# Fitting an antibody Fv to a peptidyl-prolyl cis-trans isomerase

This site on a peptidyl-prolyl cis-trans isomerase posed a problem of mixed chemistry. Aromatic and aliphatic side chains lay among acids, arginines and strand backbone, so a binder had to cover greasy surface while satisfying the polar groups it buried. All structures and binding effects described here were computed, not measured.

The target sequence: MSQVKANDTVKVHYTGKLKANGQVFDTSAEREPLEAQLGQGALIPGFEKGLVDMKVNEKKTIEIPKEEAYGEVMKELFHKVPKDQLPGEIKPEVGMGLMAQNPDGTERQLRVAQVEDDHIIVDANHPLAGQDLVFELEVVGIN

The starting Fv: VH: QITLKESGPTLVKPTQTLTLTCTVSGFSLSPARIHWIRQPPGKALEWLGVIYFNGLADYNAAFMSRLTITKDNSKNQVVLTMNNMDPVDTATYYCARSYELEPYLDYWGQGTLVTVSS VL: DIQMTQSPSSLSASVGDRVTITCKASQDIRRYLAWYQQKPGKAPKLLIYDASYRFTGVPDRFSGSGYGTDFTFTISSLQPEDIATYFCQQYYSYPYTFGQGTKLEIK

Predicted structure:
């Protein structure tokens, strides 16, 4: 039976969960399988590693440490923003999204992490940063 | 069958708050991302924001001072709230679905036209 | 914001013609580009994702290509039911941004 190799195009069904509490953050259930070519940097490293050597119709559960997924929560990606620098109509709440401009002119997403009397703390980390992940995989095709 | 359906008022007066509900069926809302997009008459589509699996949201900076997206997984609903509506906010409003590993917008609702006028 | 410049803005072609629409991103978006079809009064429908992959159920006359900043959408043999507006969209970064659209008519 063919096995998944580096640079193959793979069709895979998956369900992704947070290791800590089992919360599902993504699934291909009731959808077409994900079709992706490996070795293109499009997938998180742990997901690609987990697919290598799988056979068609094989089911596998993998754990992906945060270092091979979305990384650690980085303290330097939290910022203090004075409330008087916010548009006057904003009532900041924890979890509220904001947009800021990077030094190179590109835009980035921020989220309100904490609201204090005269300022907010915003978080520029990926929503899955700091999370170890569990993926349930089923390879349904190798091309 | 996968469906998303926008519902809410079709006429809003300037300064009022718009509340739209996206009701989904044929898939589990919980792990999905739901986006809001609008299309002013005769103009390009504008992305408004997205809500994630865990209830966090990201917004387009142009709208974030007026915009809140929330969800209730038990009702299969995502709610858009947009404050201080203006005639320039007249548009067809859509909700659409994506996933973390497949971030493109695969299925869209049929849209609802919201007119802002006195 | 990443600007998506689409051309042409309108196009008239005959049944059976090869139709080509282009989309240019203001910065490198790698392959994170989708193409949509929108008929009057209807929801957009996804045709192409990741620049070149056909979405489920999309006829093989529809194709896409490109990487980085320059992208092409092709209808290899135009059919009467292809009358619609077509637009590109980047999903490399938020905010997601859209081309202004190409209105395709059959002459």
């Amino acid at each position: 039976m063919s096995q998944v190799k580096a640079n193959d195009t793979v069709k895979v069904h998956y369900t992704g969960k947070l290791k800590a509490n089992g919360q599902v953050f993504d699934t291909s259930a009731e959808r077409e399988p994900l079709e992706a070519q490996l070795g293109q940097g499009a997938l998180i490293p742990g997901f690609e590693k987990g697919l290598v050597d799988m056979k068609v119709n094989e089911k596998k559960t993998i754990e992906i440490p945060k270092e091979e997924a979305y990384g650690e929560v980085m303290k330097e990606l939290f910022h203090k923003v004075p409330k008087d620098q916010l548009p006057g109509e904003i009532k900041p709440e924890v979890g509220m999204g904001l947009m800021a401009q990077n030094p190179d002119g590109t835009e980035r997403q921020l989220r309100v992490a904490q609201v204090e009397d005269d300022h907010i703390i915003v978080d520029a980390n990926h929503p899955l940063a700091g999370q170890d992940l569990v993926f349930e995989l089923e390879v349904v095709g190798i091309n | 069958q996968i469906t998303l359906k926008e519902s809410g008022p079709t006429l809003v007066k300037p300064t009022q708050t718009l509340t739209l509900t996206c009701t989904v069926s044929g898939f589990s809302l919980s792990p999905a991302r739901i986006h809001w997009i609008r299309q002013p008459p005769g103009k390009a589509l504008e992305w408004l924001g997205v809500i994630y699996f865990n209830g966090l949201a990201d917004y387009n900076a142009a709208f974030m001072s007026r915009l809140t997206i929330t969800k209730d997984n038990s009702k299969n609903q995502v709610v858009l709230t947009m404050n201080n509506m203006d005639p320039v906010d007249t548009a067809t409003y859509y909700c659409a679905r994506s996933y973390e590993l497949e971030p493109y917008l695969d299925y869209w609702g049929q849209g609802t036209l919201v007119t802002v006028s006195s | 914001d990443i600007q998506m410049t689409q051309s042409p803005s309108s196009l008239s072609a005959s049944v059976g013609d090869r139709v080509t629409i282009t989309c240019k991103a203001s910065q490198d978006i790698r392959r994170y580009l989708a193409w949509y079809q929108q008929k009057p009064g209807k929801a957009p429908k996804l045709l192409i994702y990741d620049a070149s992959y056909r979405f489920t159920g999309v006829p093989d006359r529809f194709s896409g290509s490109g990487y980085g900043t320059d992208f092409t959408f092709t209808i290899s043999s135009l059919q009467p039911e292809d009358i619609a507006t077509y637009f590109c969209q980047q999903y490399y970064s938020y905010p997601y941004t859209f081309g202004q659209g190409t209105k395709l008519e059959i002459k």

The prefixes H: and L: mark the binder's heavy and light chains, and unprefixed residues belong to the target. Numbering is sequential along each chain.

## The heavy-chain loops and the light-chain rim

The first variant changed H:leucine 56, which lay against Arg111, to tyrosine. Set against the target, it gave essentially no change in predicted affinity, and the starting design remained the current lead. The ring reached Gly95 as well as Arg111, apparently to little benefit.

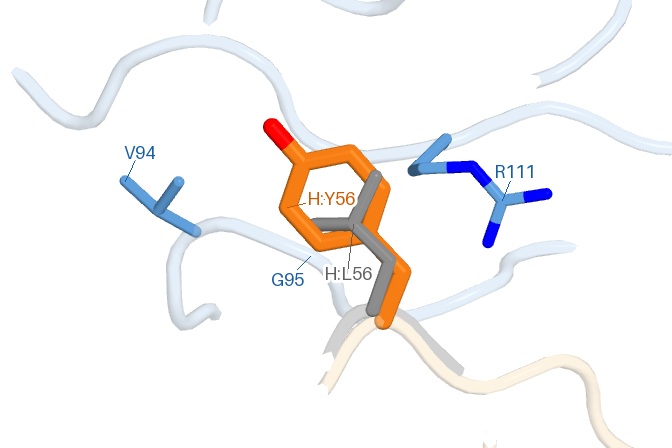
H:leucine 56 to tyrosine is shown near Gly95 and Arg111, with the old side chain gray, the new one orange and target residues blue. These views use one predicted model apiece and draw its polar contacts as dashes; the text goes by what most predictions agree on, which may be fewer bonds.

Next came H:proline 31 to serine, H:tyrosine 99 to phenylalanine and L:tyrosine 94 to serine. The proline had covered Val24 through Thr27, H:Tyr99 had touched Asp26 and Arg31, and L:Tyr94 had met Gln109. What these substitutions did was sharply reduce predicted binding. The complex could not be modelled reliably, leaving the cause unresolved.

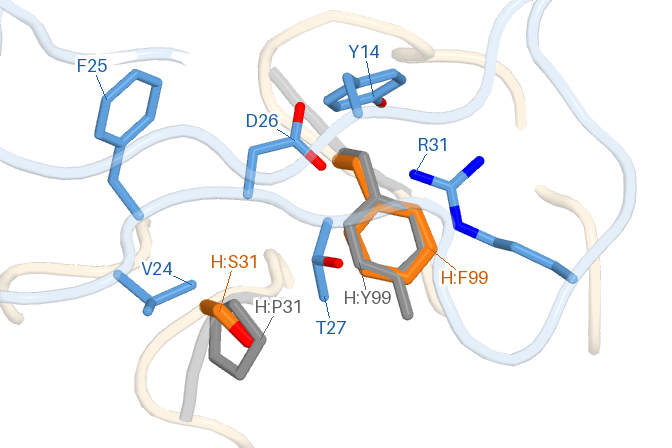
H:proline 31 to serine and H:tyrosine 99 to phenylalanine are shown with Phe25, Asp26 and Arg31.

H:asparagine 54, which grazed Gln23, went to glutamate, and L:threonine 56, against Glu32, went to leucine. With both in place, predicted binding fell. The leucine still met Glu32, but the glutamate found no stable partner and neighbouring H:Phe53 lost Leu18. That loss may have outweighed a new backbone hydrogen bond between H:Ser28 and Glu30.

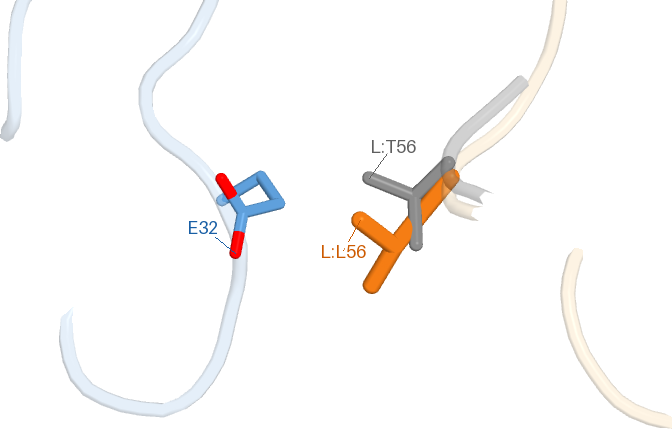
L:threonine 56 to leucine is shown beside Glu32.

H:glutamate 102 to leucine replaced a residue that hydrogen-bonded to Tyr14, formed a salt bridge with Arg31 and touched Leu34. It had no appreciable effect on modelled binding and was not kept. Leucine contacted all three, while H:Asp106 took up a salt bridge with Arg31, perhaps compensating for the missing acid.

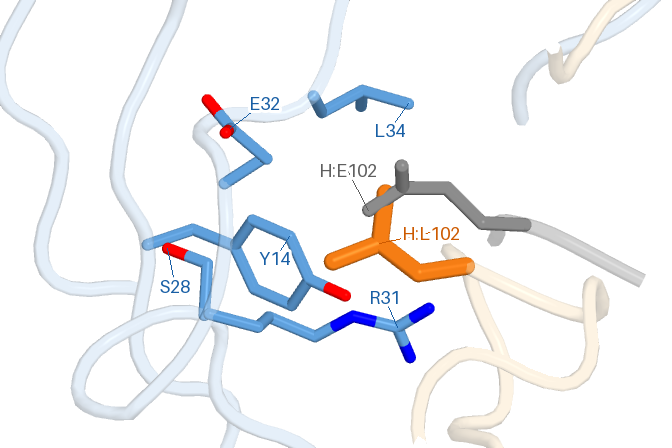
H:glutamate 102 to leucine is shown among Tyr14, Arg31 and Leu34.

Another variant combined H:asparagine 54 to glutamine, H:leucine 56 to aspartate and L:tyrosine 94 to isoleucine, at positions beside Gln23, Arg111 and Gln109 respectively. Its predicted recognition of the target was poorer than the current lead's. No dependable binding geometry emerged to show why.

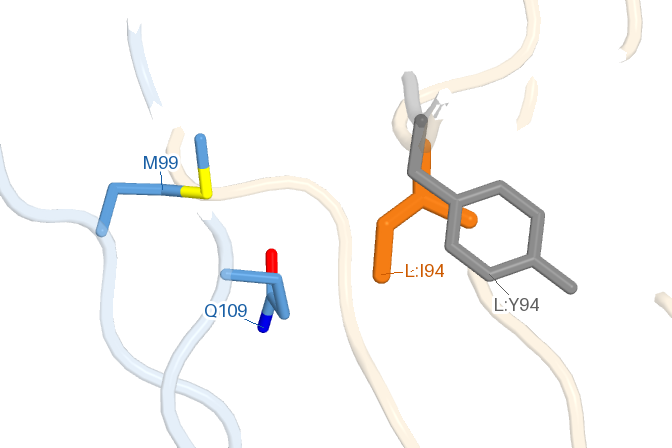
L:tyrosine 94 to isoleucine is shown with Met99 and Gln109.

H:glycine 26 to tyrosine, H:leucine 56 to tryptophan and L:tyrosine 53 to arginine followed. The old residues had, respectively, brushed Glu30 and rested against Arg111 and Glu35. The computed effect was favorable, and this variant became the current lead. H:Trp56 spanned Arg111 and Pro127, L:Arg53 formed a salt bridge with Glu35, and H:Tyr26 made no lasting contact. Broader packing and charge pairing were both plausible contributors, but neither was isolated.

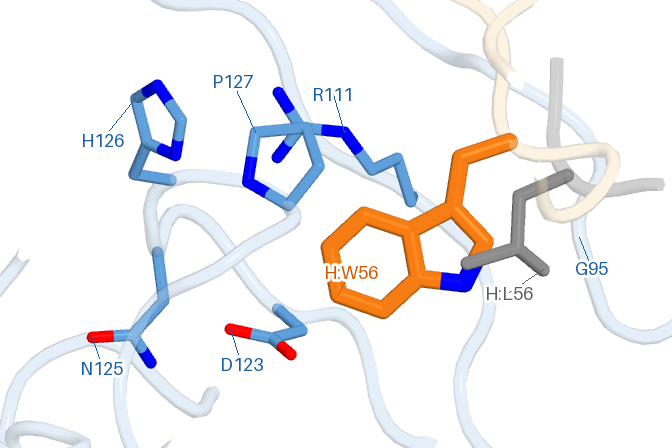
H:leucine 56 to tryptophan is shown with Gly95, Arg111 and Pro127.

## CDR-H2, CDR-H3 and the target's strands

On that background came H:tyrosine 52 to lysine, H:tyrosine 99 to leucine and H:leucine 101 to threonine. H:Tyr52 had touched Pro127, H:Tyr99 had met Asp26 and Arg31, and H:Leu101 had nestled among Tyr14, Phe47 and Phe135. The variant showed a large loss in predicted affinity. It could not be placed with confidence, though a small polar threonine in an aromatic pocket was one possible liability.

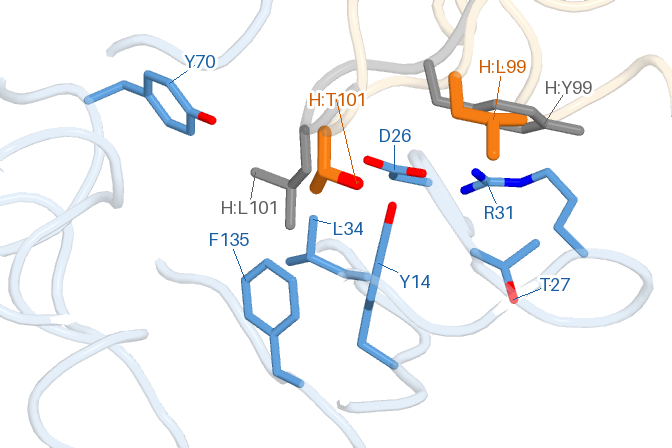
H:leucine 101 to threonine and H:tyrosine 99 to leucine are laid onto the earlier design's pose, near Tyr14, Arg31 and Phe135.

H:alanine 57 to phenylalanine was paired with L:phenylalanine 55 to asparagine. The alanine had only skimmed Gly95, Gly97, Leu110 and Arg111, and L:Phe55 had no steady partner. What the pair did was boost predicted binding, and both were carried forward. The Fv shifted, with H:Phe57 lying against Glu93, Gly95 and Met96 and making main-chain hydrogen bonds to the backbones of Gly95 and Gly97, plus a backbone hydrogen bond to Arg111. L:Asn55 merely brushed Glu32. The ring may have settled CDR-H2 along the target strand, although it was never tested alone.

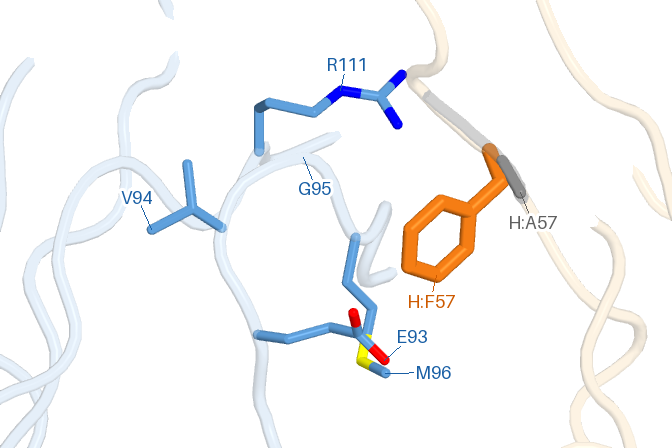
H:alanine 57 to phenylalanine is shown near Glu93, Gly95 and Met96, with the old binder laid onto the new pose.

H:phenylalanine 53, by then touching Gln23 and Phe25, was changed to tryptophan. With it in place, predicted binding rose, making this the current lead. The indole kept those contacts and recovered Leu18 and Leu128, which phenylalanine had reached in the starting design. The larger ring probably spanned this hydrophobic patch better in the shifted orientation.

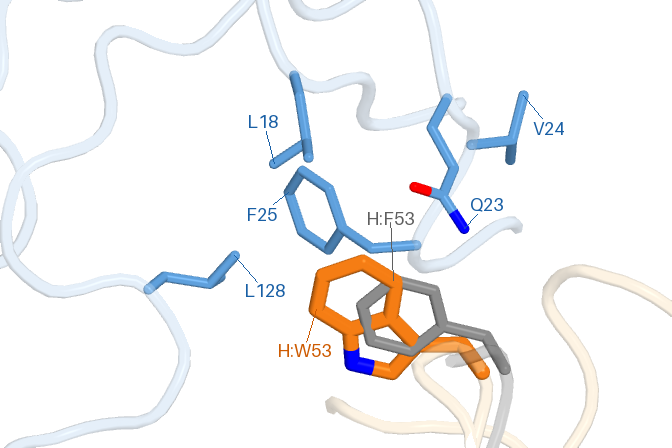
H:phenylalanine 53 to tryptophan is shown among Leu18, Gln23, Phe25 and Leu128.

The next variant took H:phenylalanine 57 to valine, H:tyrosine 99 to phenylalanine and H:glutamate 100 to glycine. H:Phe57 had lined the Gly95 strand, H:Tyr99 had touched Thr27 and Arg31, and H:Glu100 had held Asp26. The combination greatly weakened modelled binding. No trustworthy complex resulted, so reduced packing and a floppier CDR-H3 were only conjectures.

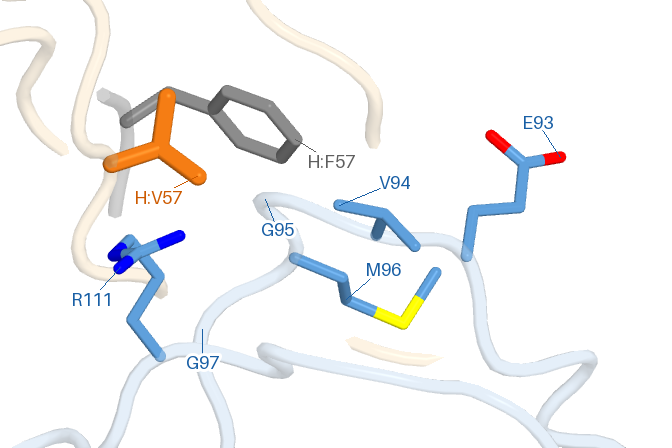
H:phenylalanine 57 to valine is shown with Gly95, Met96 and Gly97.

## Tyrosines near Glu30, Arg111 and Arg31

H:tyrosine 107, in glancing contact with Glu30, became tryptophan. Predicted recognition was about equal to that of the current lead, which was retained. The indole found no consistent contact, suggesting that extra bulk at this edge had little to engage.

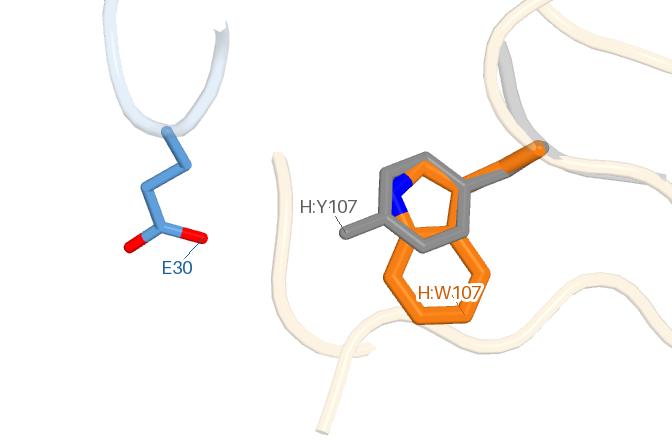
H:tyrosine 107 to tryptophan is shown near Glu30.

H:tyrosine 52 to glycine removed a ring that by then only grazed Arg111. The computed effect was strongly unfavorable. Glycine made no stable contact, H:Trp56 lost Gly95 and Pro127, and H:Phe57 lost its hydrogen bond to Arg111. The tyrosine had probably been bracing CDR-H2, a role its direct contacts did not reveal.

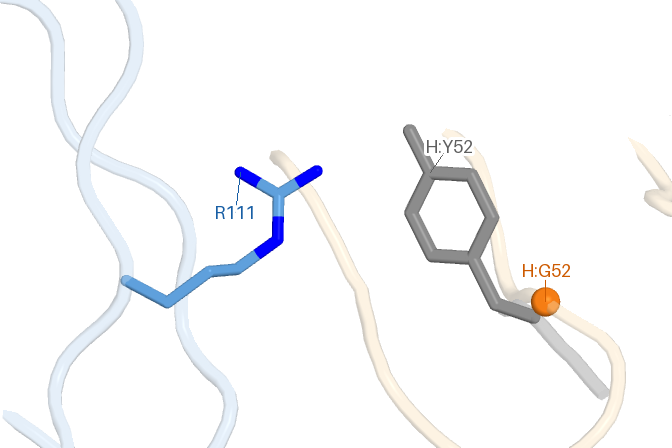
H:tyrosine 52 to glycine is shown near Arg111.

H:tyrosine 99, lying against Thr27 and Arg31, was then changed alone to glutamate. This brought a large loss in predicted affinity. The acid formed a salt bridge with Arg31, but H:Glu102 and H:Tyr104 lost their backbone hydrogen bonds with that arginine, and H:Leu101 left Leu34. A charge pair apparently could not replace the tyrosine's role in seating CDR-H3.

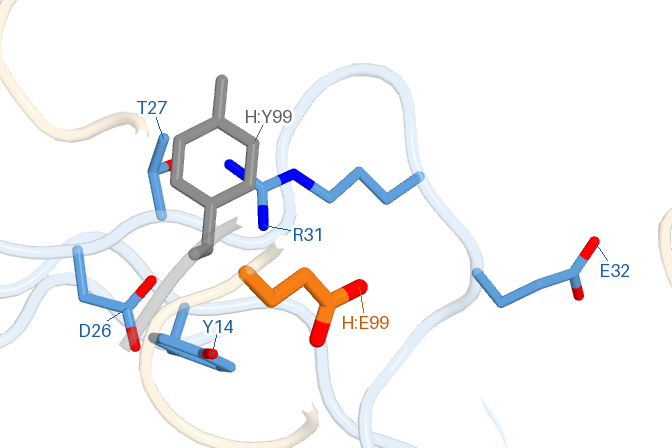
H:tyrosine 99 to glutamate is shown with Asp26, Thr27 and Arg31.

## Charges around the target's arginines

H:aspartate 58 to lysine, H:tyrosine 59 to phenylalanine and H:glutamate 102 to aspartate came together. H:Asp58 had hydrogen-bonded to Gln109 and paired with Arg111, H:Tyr59 had touched Met96, and H:Glu102 had met Arg31 and Leu34. What they did was cut predicted binding severely. The Fv shifted, H:Lys58 lay against Met99 and Gln109, H:Phe59 made only faint contacts, and H:Asp102 paired with Arg31. Reversing the charge beside Arg111 was a likely, though unisolated, cause.

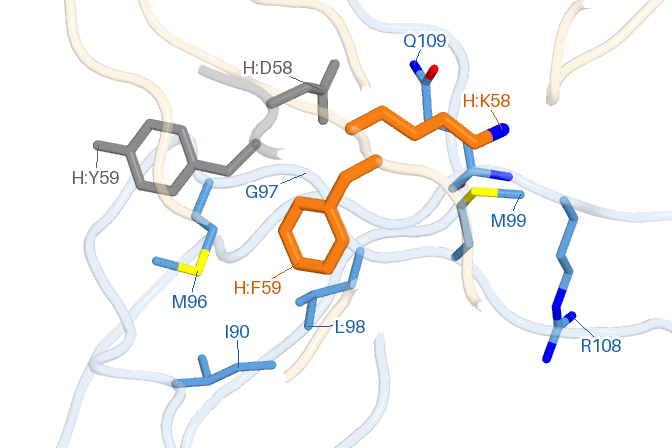
H:aspartate 58 to lysine and H:tyrosine 59 to phenylalanine are shown with Met96, Met99 and Gln109.

Another variant carried H:arginine 97 to aspartate, L:threonine 56 to asparagine and L:tyrosine 94 to histidine. H:Arg97 had sat near the like-charged Arg31, L:Thr56 had hydrogen-bonded to Glu32, and L:Tyr94 no longer had a steady contact. With these in place, expected binding fell. H:Asp97 found no partner, L:Asn56 made a backbone hydrogen bond with Glu32, L:His94 brushed Gln109, and H:Pro31 lost Phe25. Removing an apparent repulsion was not enough, and the contacts offered no clear explanation.

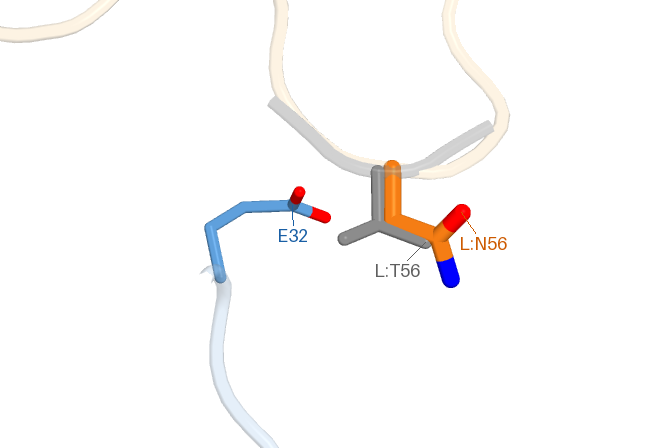
L:threonine 56 to asparagine is shown beside Glu32.

H:aspartate 58, the partner of Gln109 and Arg111, went to tyrosine, while H:tyrosine 104, packed and hydrogen-bonded against Arg31, went to phenylalanine. The pair weakened predicted binding. H:Tyr58 touched Gly97 and Gln109 but offered no salt bridge, and H:Phe104 lost steady contact with the target. Forfeiting the polar interaction at either arginine could have been responsible.

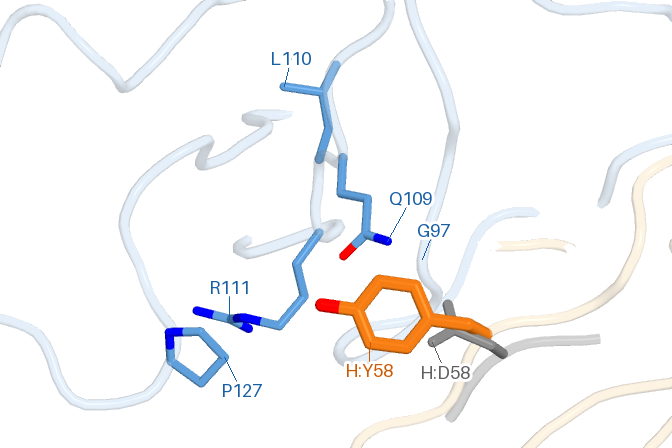
H:aspartate 58 to tyrosine is shown with Gly97, Gln109 and Arg111.

## The whole interface

The best design carried H:Tyr26, H:Trp53, H:Trp56, H:Phe57, L:Arg53 and L:Asn55. It was predicted to bind far better than the starting Fv, with a confidently modelled interface.

Its sequence: VH: QITLKESGPTLVKPTQTLTLTCTVSYFSLSPARIHWIRQPPGKALEWLGVIYWNGWFDYNAAFMSRLTITKDNSKNQVVLTMNNMDPVDTATYYCARSYELEPYLDYWGQGTLVTVSS VL: DIQMTQSPSSLSASVGDRVTITCKASQDIRRYLAWYQQKPGKAPKLLIYDASRRNTGVPDRFSGSGYGTDFTFTISSLQPEDIATYFCQQYYSYPYTFGQGTKLEIK

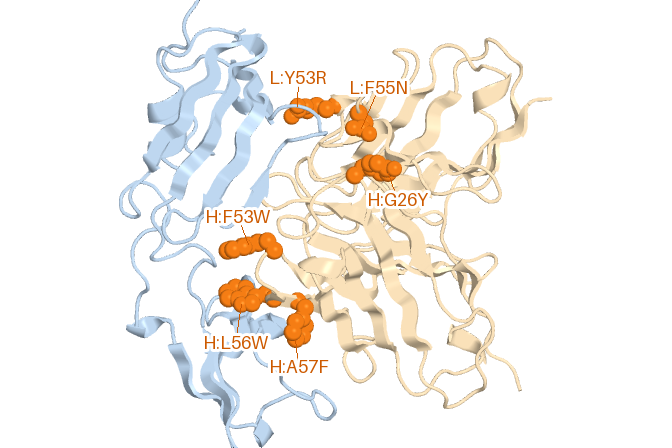
The final complex is shown with the target pale blue, the binder pale orange and side chains that differ from the start as orange spheres.

The predictions favored an aromatic CDR-H2. The clearest case was H:Trp53 over Leu18, Phe25 and Leu128, with H:Tyr52 apparently supporting the loop. H:Trp56 against Arg111 and Pro127, H:Phe57 along the Gly95 strand and, at the rim, L:Arg53 opposite Glu35 were favored only as parts of combinations. Combined substitutions likewise argued for keeping an acid at H:58, facing Arg111.

In CDR-H3, the models favored H:Tyr99 against Thr27 and Arg31 and, less certainly, hydrophobic H:Leu101 by Tyr14 and hydrogen-bonding H:Tyr104 by Arg31. Position H:102 accepted glutamate or leucine in the starting background. Extra bulk at H:107 brought no predicted benefit, and the models argued against stripping the side chain from H:52 or trading H:Tyr99 for a salt bridge.